# Side-chain substitutions in a minibinder for an ArsR-type protein

The starting design is an 87-residue minibinder with three helices and no reliably predicted position on its target, an HTH arsR-type domain-containing protein from Nitrososphaerota. All structures and binding outcomes here are computed, and none comes from an experiment.

Target: MINNNADDNGKALEALFEPQNAEILANLEDGPKTSSELVEILGIKEEKLDEQISYLKEMEFVIKTDKDGSVYYSVDKDKLSKVLENDDNFKNIDNGLAKLDSFLN

Starting design: SPSPYIQALMEVADLLERIRDTLKKNLKRVKSKELKKKIRDVIATIEDLMERVQKVIEAGEDHPEEVPELEEIIEIFKKLLAELKKL

Predicted complex (target, then binder):
């Protein structure tokens, strides 16, 4: 099970910033929701939402939970954090700030 | 008008402000406590550097030999700002 690590990180980042996926994740930030609630909020076809949620579950951004006989979807905060922490932008930010700090000393 | 050296410092200060504001805007999208802390620490570093740059601008000393180094820093910050706006 040690393959596609670099390719998985690239696909995870791309999936995270795809507009439709980002909107789904944004609506789950304040708490779990059912697929019916997400359909109503997003105004998209249920079968399209089902496809995107399945993809987000496969990427492990979304967790399915059964609560009181209802199925809820929520964000996996730990997985999302791991993907975002591998973003080279923060490494570049640190490098740029260090260069300016050195200049000012 | 300000010297090229002072103009470059003013552009650095402007870019730092824009990067800070972009990071602050994106904090509410971030759910990870670890990443939020990283972003807040970066913002604090930016604010310290903005103050230090402003003090150099206010001193008004001219160092034209340092303009190429500042131009390199400006290009780094422009690229960073462009990438951050994609988030």
């Amino acid at each position: 099970m040690i393959n596609n690590n670099a390719d998985d990180n690239g696909k995870a980042l791309e999936a995270l910033f795809e507009p439709q996926n980002a909107e789904i994740l944004a609506n789950l930030e304040d708490g779990p929701k059912t697929s019916s609630e997400l359909v109503e909020i997003l105004g998209i076809k249920e079968e399209k939402l089902d496809e995107q949620i399945s993809y987000l579950k496969e990427m492990e951004f979304v967790i399915k939970t059964d609560k009181d006989g209802s199925v809820y979807y929520s964000v996996d905060k730990d997985k999302l954090s791991k993907v975002l922490e591998n973003d080279d932008n923060f490494k570049n930010i640190d490098n740029g700030l260090a260069k300016l700090d050195s200049f000012l000393n | 008008s300000p010297s090229p050296y002072i103009q470059a410092l003013m552009e650095v200060a402007d870019l730092l402000e824009r990067i800070r504001d972009t990071l602050k805007k994106n904090l509410k999208r971030v759910k990870s406590k670890e990443l939020k802390k990283k972003i807040r620490d970066v913002i604090a570093t930016i604010e310290d550097l903005m103050e230090r740059v402003q003090k150099v601008i206010e001193a008004g000393e001219d160092h034209p030999e340092e303009v190429p180094e500042l131009e390199e820093i400006i290009e780094i910050f422009k690229k960073l700002l462009a990438e951050l706006k994609k988030l």

Each mutant is made from, and compared with, the best design so far, called the reference. Residues belong to the binder unless marked as the target's.

## V56->I and L84->K

V56 in helix 2 and L84 in helix 3 have no assignable contacts. Together the substitutions give a predicted loss and are dropped. Placement remains uncertain, so contacts cannot explain why.

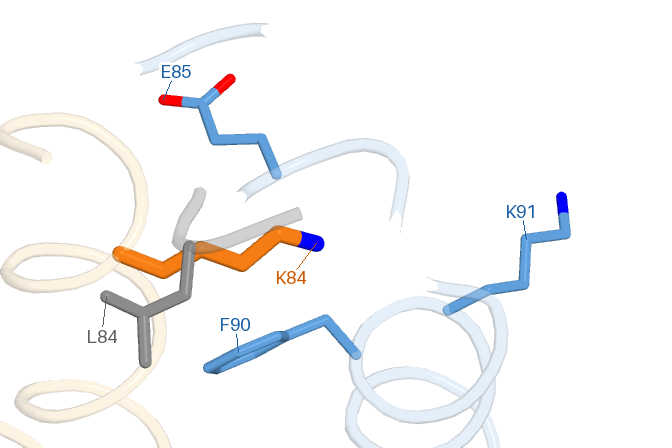
L84->K near target E85, F90 and K91, with the old binder overlaid on the new pose (old side chain gray, new orange, target blue). Each close-up shows one of several predicted models, with close polar atoms joined by dashes; only those that persist from model to model count as bonds in the text.

## L35->H

L35 lies in helix 2, its partners also unknown. Histidine leaves predicted binding about the same and is not kept. The binder still lacks a dependable position.

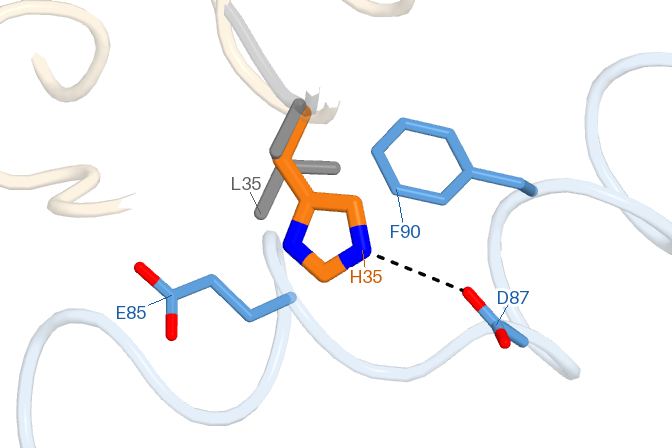
L35->H near target E85, D87 and F90, with the old binder overlaid on the new pose.

## S32->V

S32, likewise without defined contacts, sits in the loop between helices 1 and 2. Valine brings a large predicted gain, and this mutant becomes the reference. The binder now has a defined pose, with V32 against target A22 and L25. A nonpolar side chain probably suits this patch better than a hydroxyl.

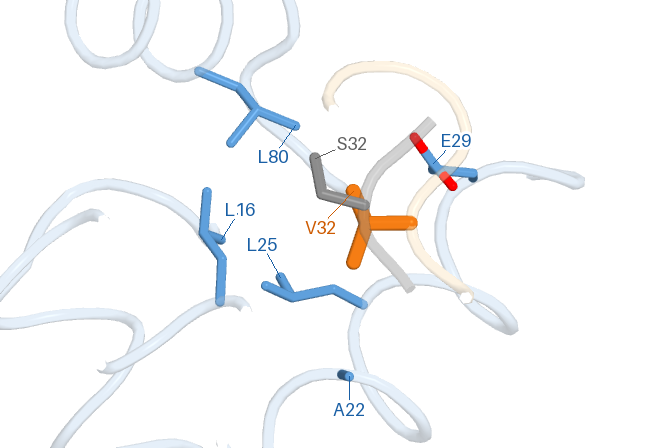
S32->V near target A22, L25 and E29, with the old binder overlaid on the new pose.

## L16->E

In helix 1, L16 rests on target L100. Glutamate is predicted to destabilize the complex greatly and is discarded. The pose becomes uncertain, plausibly because burying a charge in a hydrophobic contact is costly.

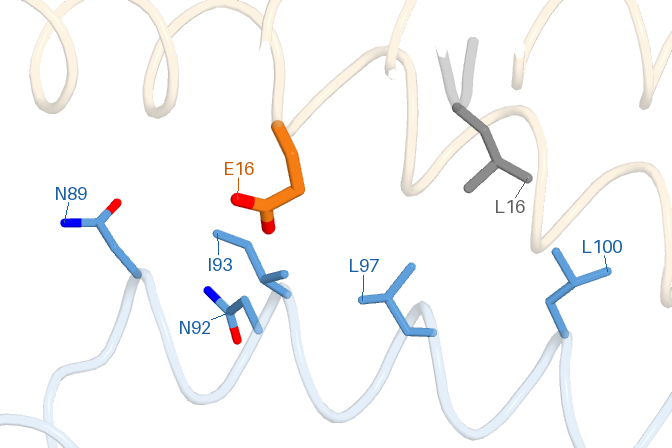
L16->E overlaid on the reference pose, near target I93, L97 and L100.

## E34->H

E34 in helix 2 touches target L80 and L84, hydrogen-bonds to target S81, and has a backbone hydrogen bond with the like-charged target E29. The predicted effect of histidine is negative, so the reference stands. H34 keeps both bonds but loses the leucines, while L35 trades target F17 and F90 for target L16. Lost packing may outweigh relief from charge repulsion.

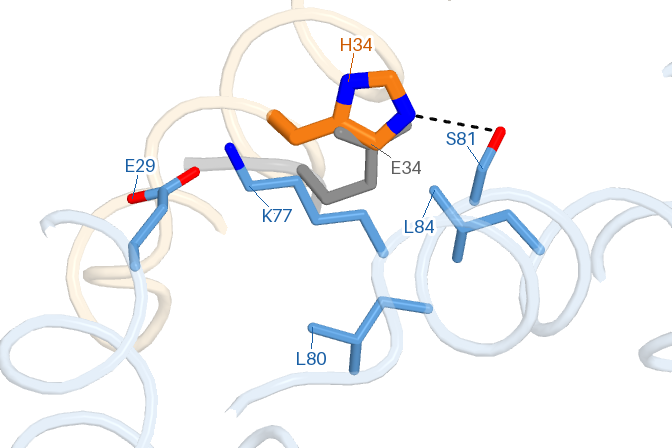
E34->H among target E29, L80, S81 and L84.

## E69->L and L80->I

In helix 3, E69 meets target F103, and L80 meets target N92 and I93. The pair is predicted to strengthen binding and is carried forward. Both positions keep their partners; N26 and L87 gain target F17, and I73 loses target F103. Leucine may suit the aromatic ring better than glutamate, but neither substitution is tested alone.

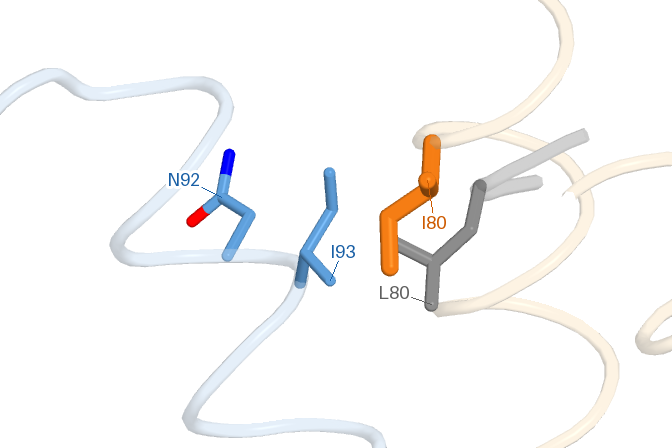
L80->I beside target N92 and I93.

## L16->F and I39->T

L16 contacts target L100, while I39 in helix 2 contacts target F90. A large predicted loss follows, and neither substitution is kept. No reliable pose remains. Crowding at position 16 and reduced hydrophobic surface at 39 could both contribute.

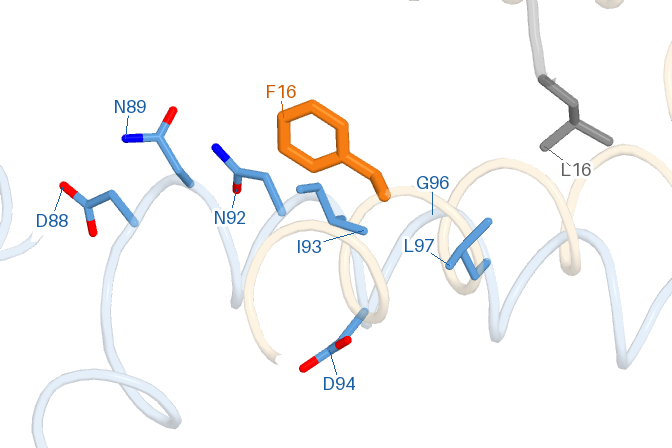
L16->F overlaid on the reference pose, near target I93, G96 and L97.

## E34->M and I73->T

E34 lies against target L80 and L84, and I73 in helix 3 against target K99 and L100. This mutant is predicted to stabilize the complex and becomes the reference. M34 loses the hydrogen bond to target S81 but keeps the backbone bond and packs against target K77, L80, S81 and L84. T73 only grazes its partners. Methionine's flexible, nonpolar chain is a plausible cause, though its contribution is not isolated.

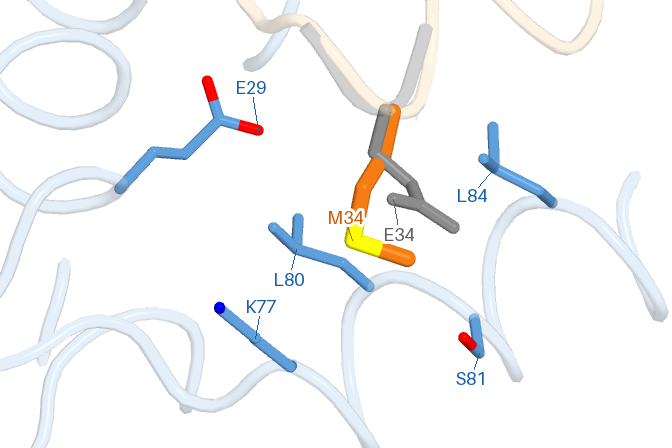
E34->M among target E29, K77, L80, S81 and L84.

## L35->Y and L49->Y

Both leucines are in helix 2: L35 nestles among target L13, L16, F17 and F90, and L49 meets target L97, L100 and D101. The tyrosines are predicted to weaken binding sharply and are rejected. The binder loses its defined placement, suggesting that at least one site cannot accommodate a large ring with a hydroxyl.

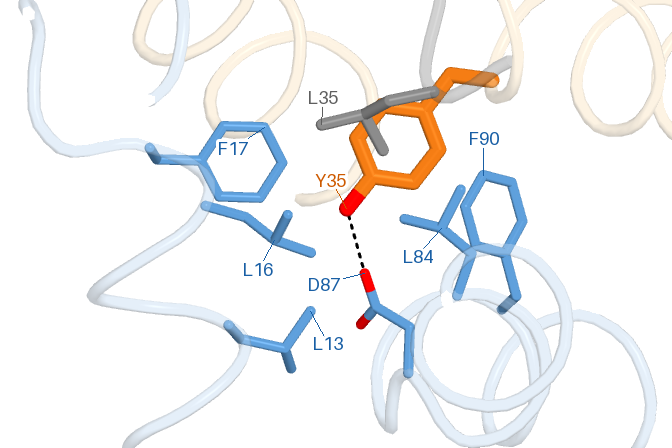
L35->Y among target L13, L16, F17 and F90.

## I39->L

I39 leans on target F90. With leucine, the prediction is essentially unchanged, and isoleucine stays. L39 touches the same ring, so the exact branching seems unimportant.

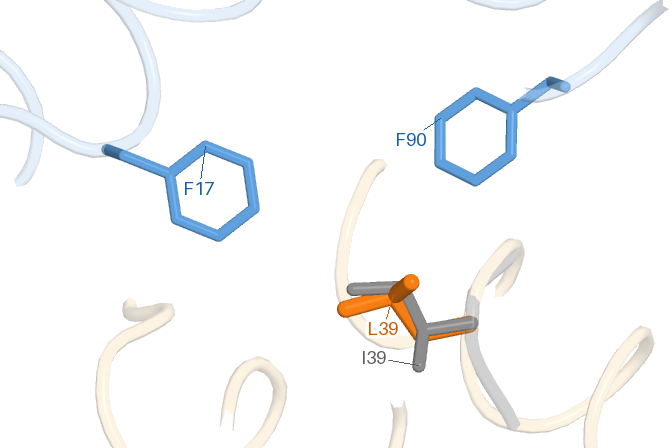
I39->L beside target F17 and F90.

## E66->K and T73->I

E66 in helix 3 touches target F103, while T73 skims target K99 and L100. The predicted effect is neutral, leaving the reference in place. K66 retains its contact, and I73 packs against all three target residues. Extra contact need not bring a gain, although the substitutions could also offset each other.

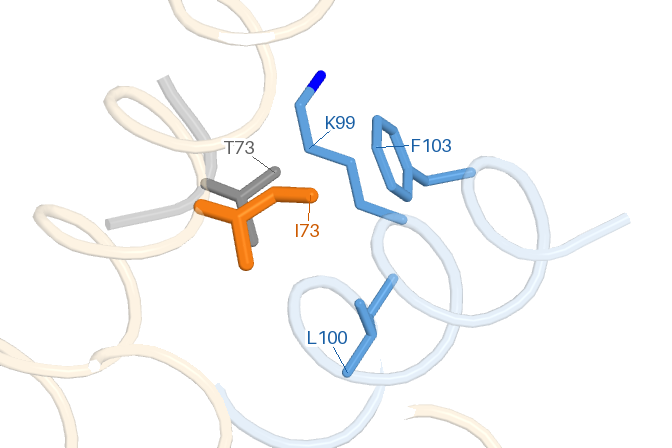
T73->I near target K99, L100 and F103.

## K31->H and K38->M

Loop residue K31 touches target A22 and forms a salt bridge with target E23. K38 in helix 2 touches target F90 and bridges to target D94. Replacing both has a strongly negative predicted effect, so the lysines stay. The pose is now unresolved, perhaps because one or both charge pairs help orient the binder.

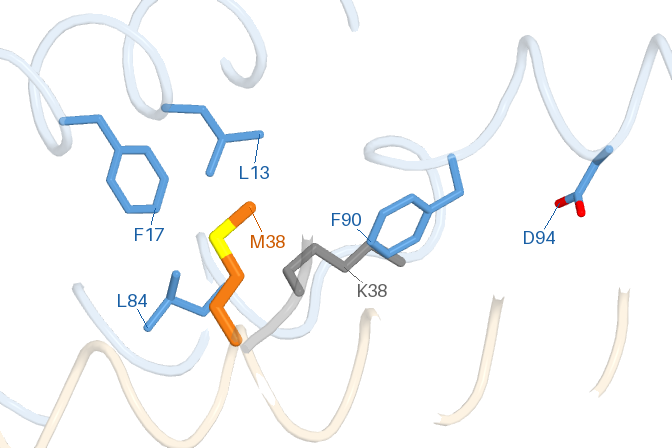
K38->M near target L84, F90 and D94.

## N26->M and I39->T

N26 in helix 1 contacts target F17, and I39 contacts target F90. The mutant shows a predicted loss and is set aside. M26 keeps its partner, but T39 scarcely reaches target F90, which V42 now touches. Smaller, polar threonine may cover the ring poorly, though M26 could share responsibility.

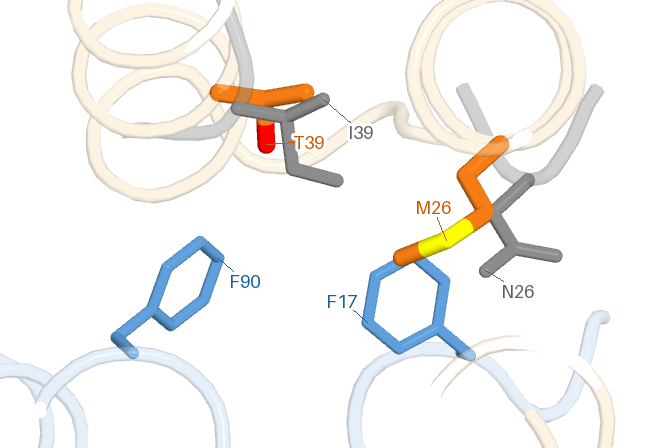
I39->T and N26->M beside target F17 and F90.

## L16->F and F77->Y

L16 touches target L100, and F77 in helix 3 covers target G96, L97 and L100. These substitutions are predicted to destabilize the complex severely and are dropped. F16 adds target L97, and Y77 hydrogen-bonds to that residue's backbone, yet V12, L49 and Y77 all lose target L100. Added bulk probably disturbs a close fit. Both mutants containing F16 fare badly, but neither isolates it.

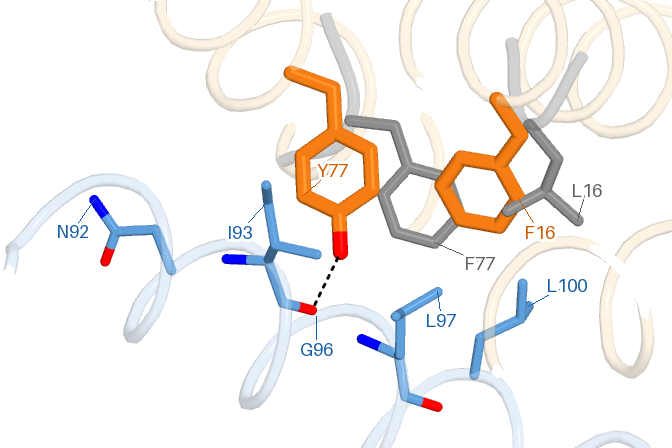
F77->Y and L16->F around target G96, L97 and L100.

## L84->Q

Binder L84 rests against target I93. Glutamine makes little predicted difference and is not adopted. The contact fades, suggesting that it contributes little.

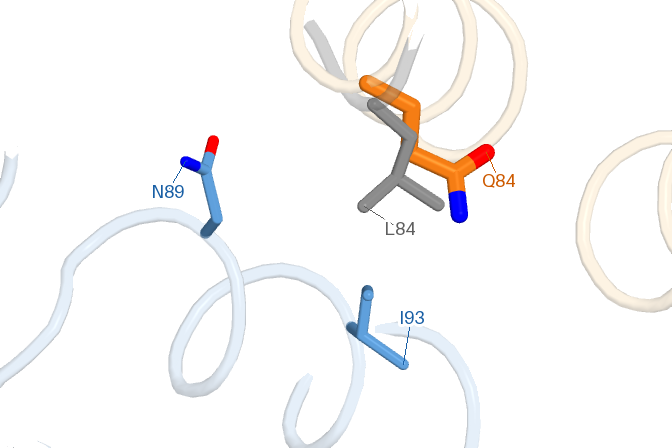
L84->Q near target N89 and I93.

## V30->L and E72->W

V30 in the loop touches target F17, and E72 in helix 3 forms a salt bridge with target K99. The predicted loss is large, and the reference holds. The mutant cannot be placed reliably; loop crowding, removal of the charge pair, or both may be responsible.

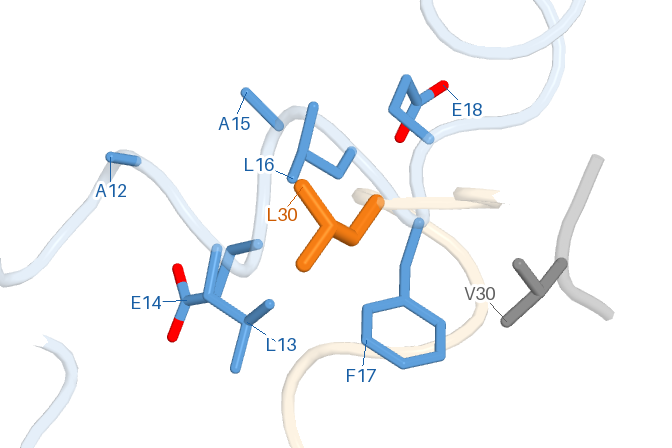
V30->L overlaid on the reference pose, near target L13, L16 and F17.

## K38->R and I80->S

K38 meets target F90 and pairs with target D94, while I80 lies on target N92 and I93. The predicted effect is positive, and both substitutions are kept. R38 preserves lysine's contacts, packs against target L84 and hydrogen-bonds to its backbone. L35 also reaches that leucine, whereas S80 only brushes its partners. Arginine's longer reach and extra hydrogen-bond donors may explain the gain, but the two effects cannot be separated.

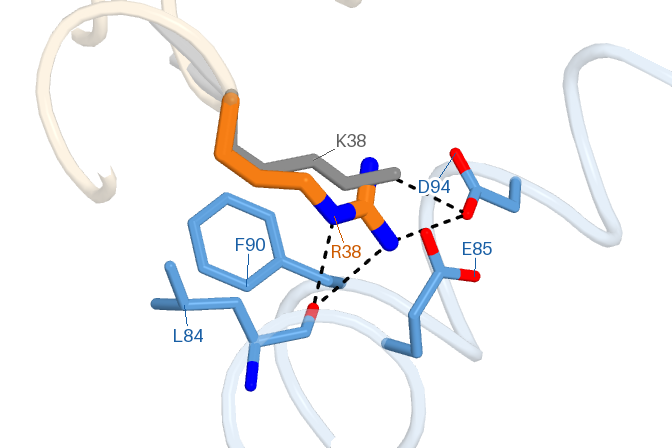
K38->R among target L84, E85, F90 and D94.

## Y5->W

Y5 in helix 1 lies against target F103. Tryptophan yields no clear predicted gain or loss, so tyrosine remains. W5 makes only a glancing contact, suggesting that close packing here is dispensable.

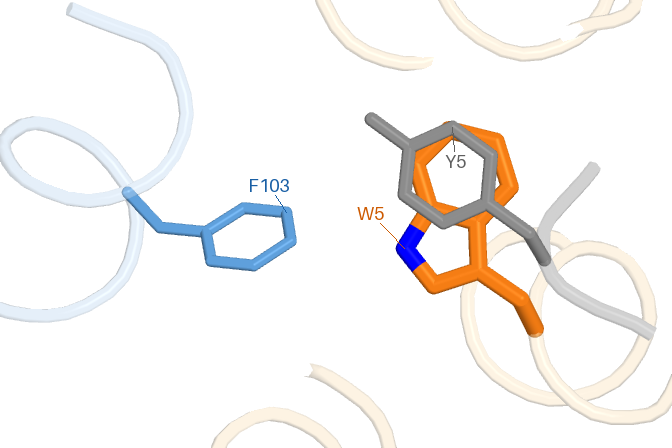
Y5->W beside target F103.

## What this target wants from a binder

The best design carries S32->V, E34->M, K38->R, E69->L, I73->T and L80->S, a large predicted gain over the start.

Final design: SPSPYIQALMEVADLLERIRDTLKKNLKRVKVKMLKKRIRDVIATIEDLMERVQKVIEAGEDHPEEVPLLEETIEIFKKSLAELKKL

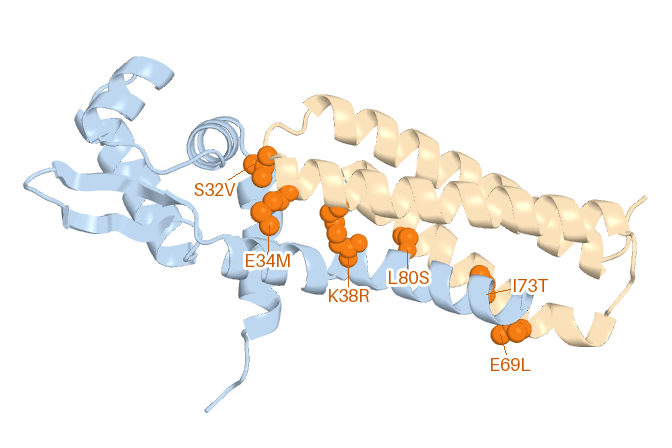
The final complex, with the target pale blue, the binder pale orange and side chains that differ from the start as orange spheres.

The predictions most clearly favor valine over serine at binder position 32, against target A22 and L25. Aliphatic side chains continue the interface: M34 by target L80, L35 by target F17 and F90, and isoleucine or leucine at 39. Farther along, L16, L49 and F77 surround target L100, and L69 meets target F103.

Complementary charges accompany this packing, with K31 facing target E23, R38 target D94, R52 target D101 and E72 target K99. Positions 5, 73, 80 and 84 appear more forgiving in this pose.

The predictions disfavor glutamate at 16 and histidine at 34. Paired substitutions also argue, less directly, against adding bulk within the hydrophobic clusters, placing a small polar residue at 39, or removing the salt bridges at 31, 38 and 72.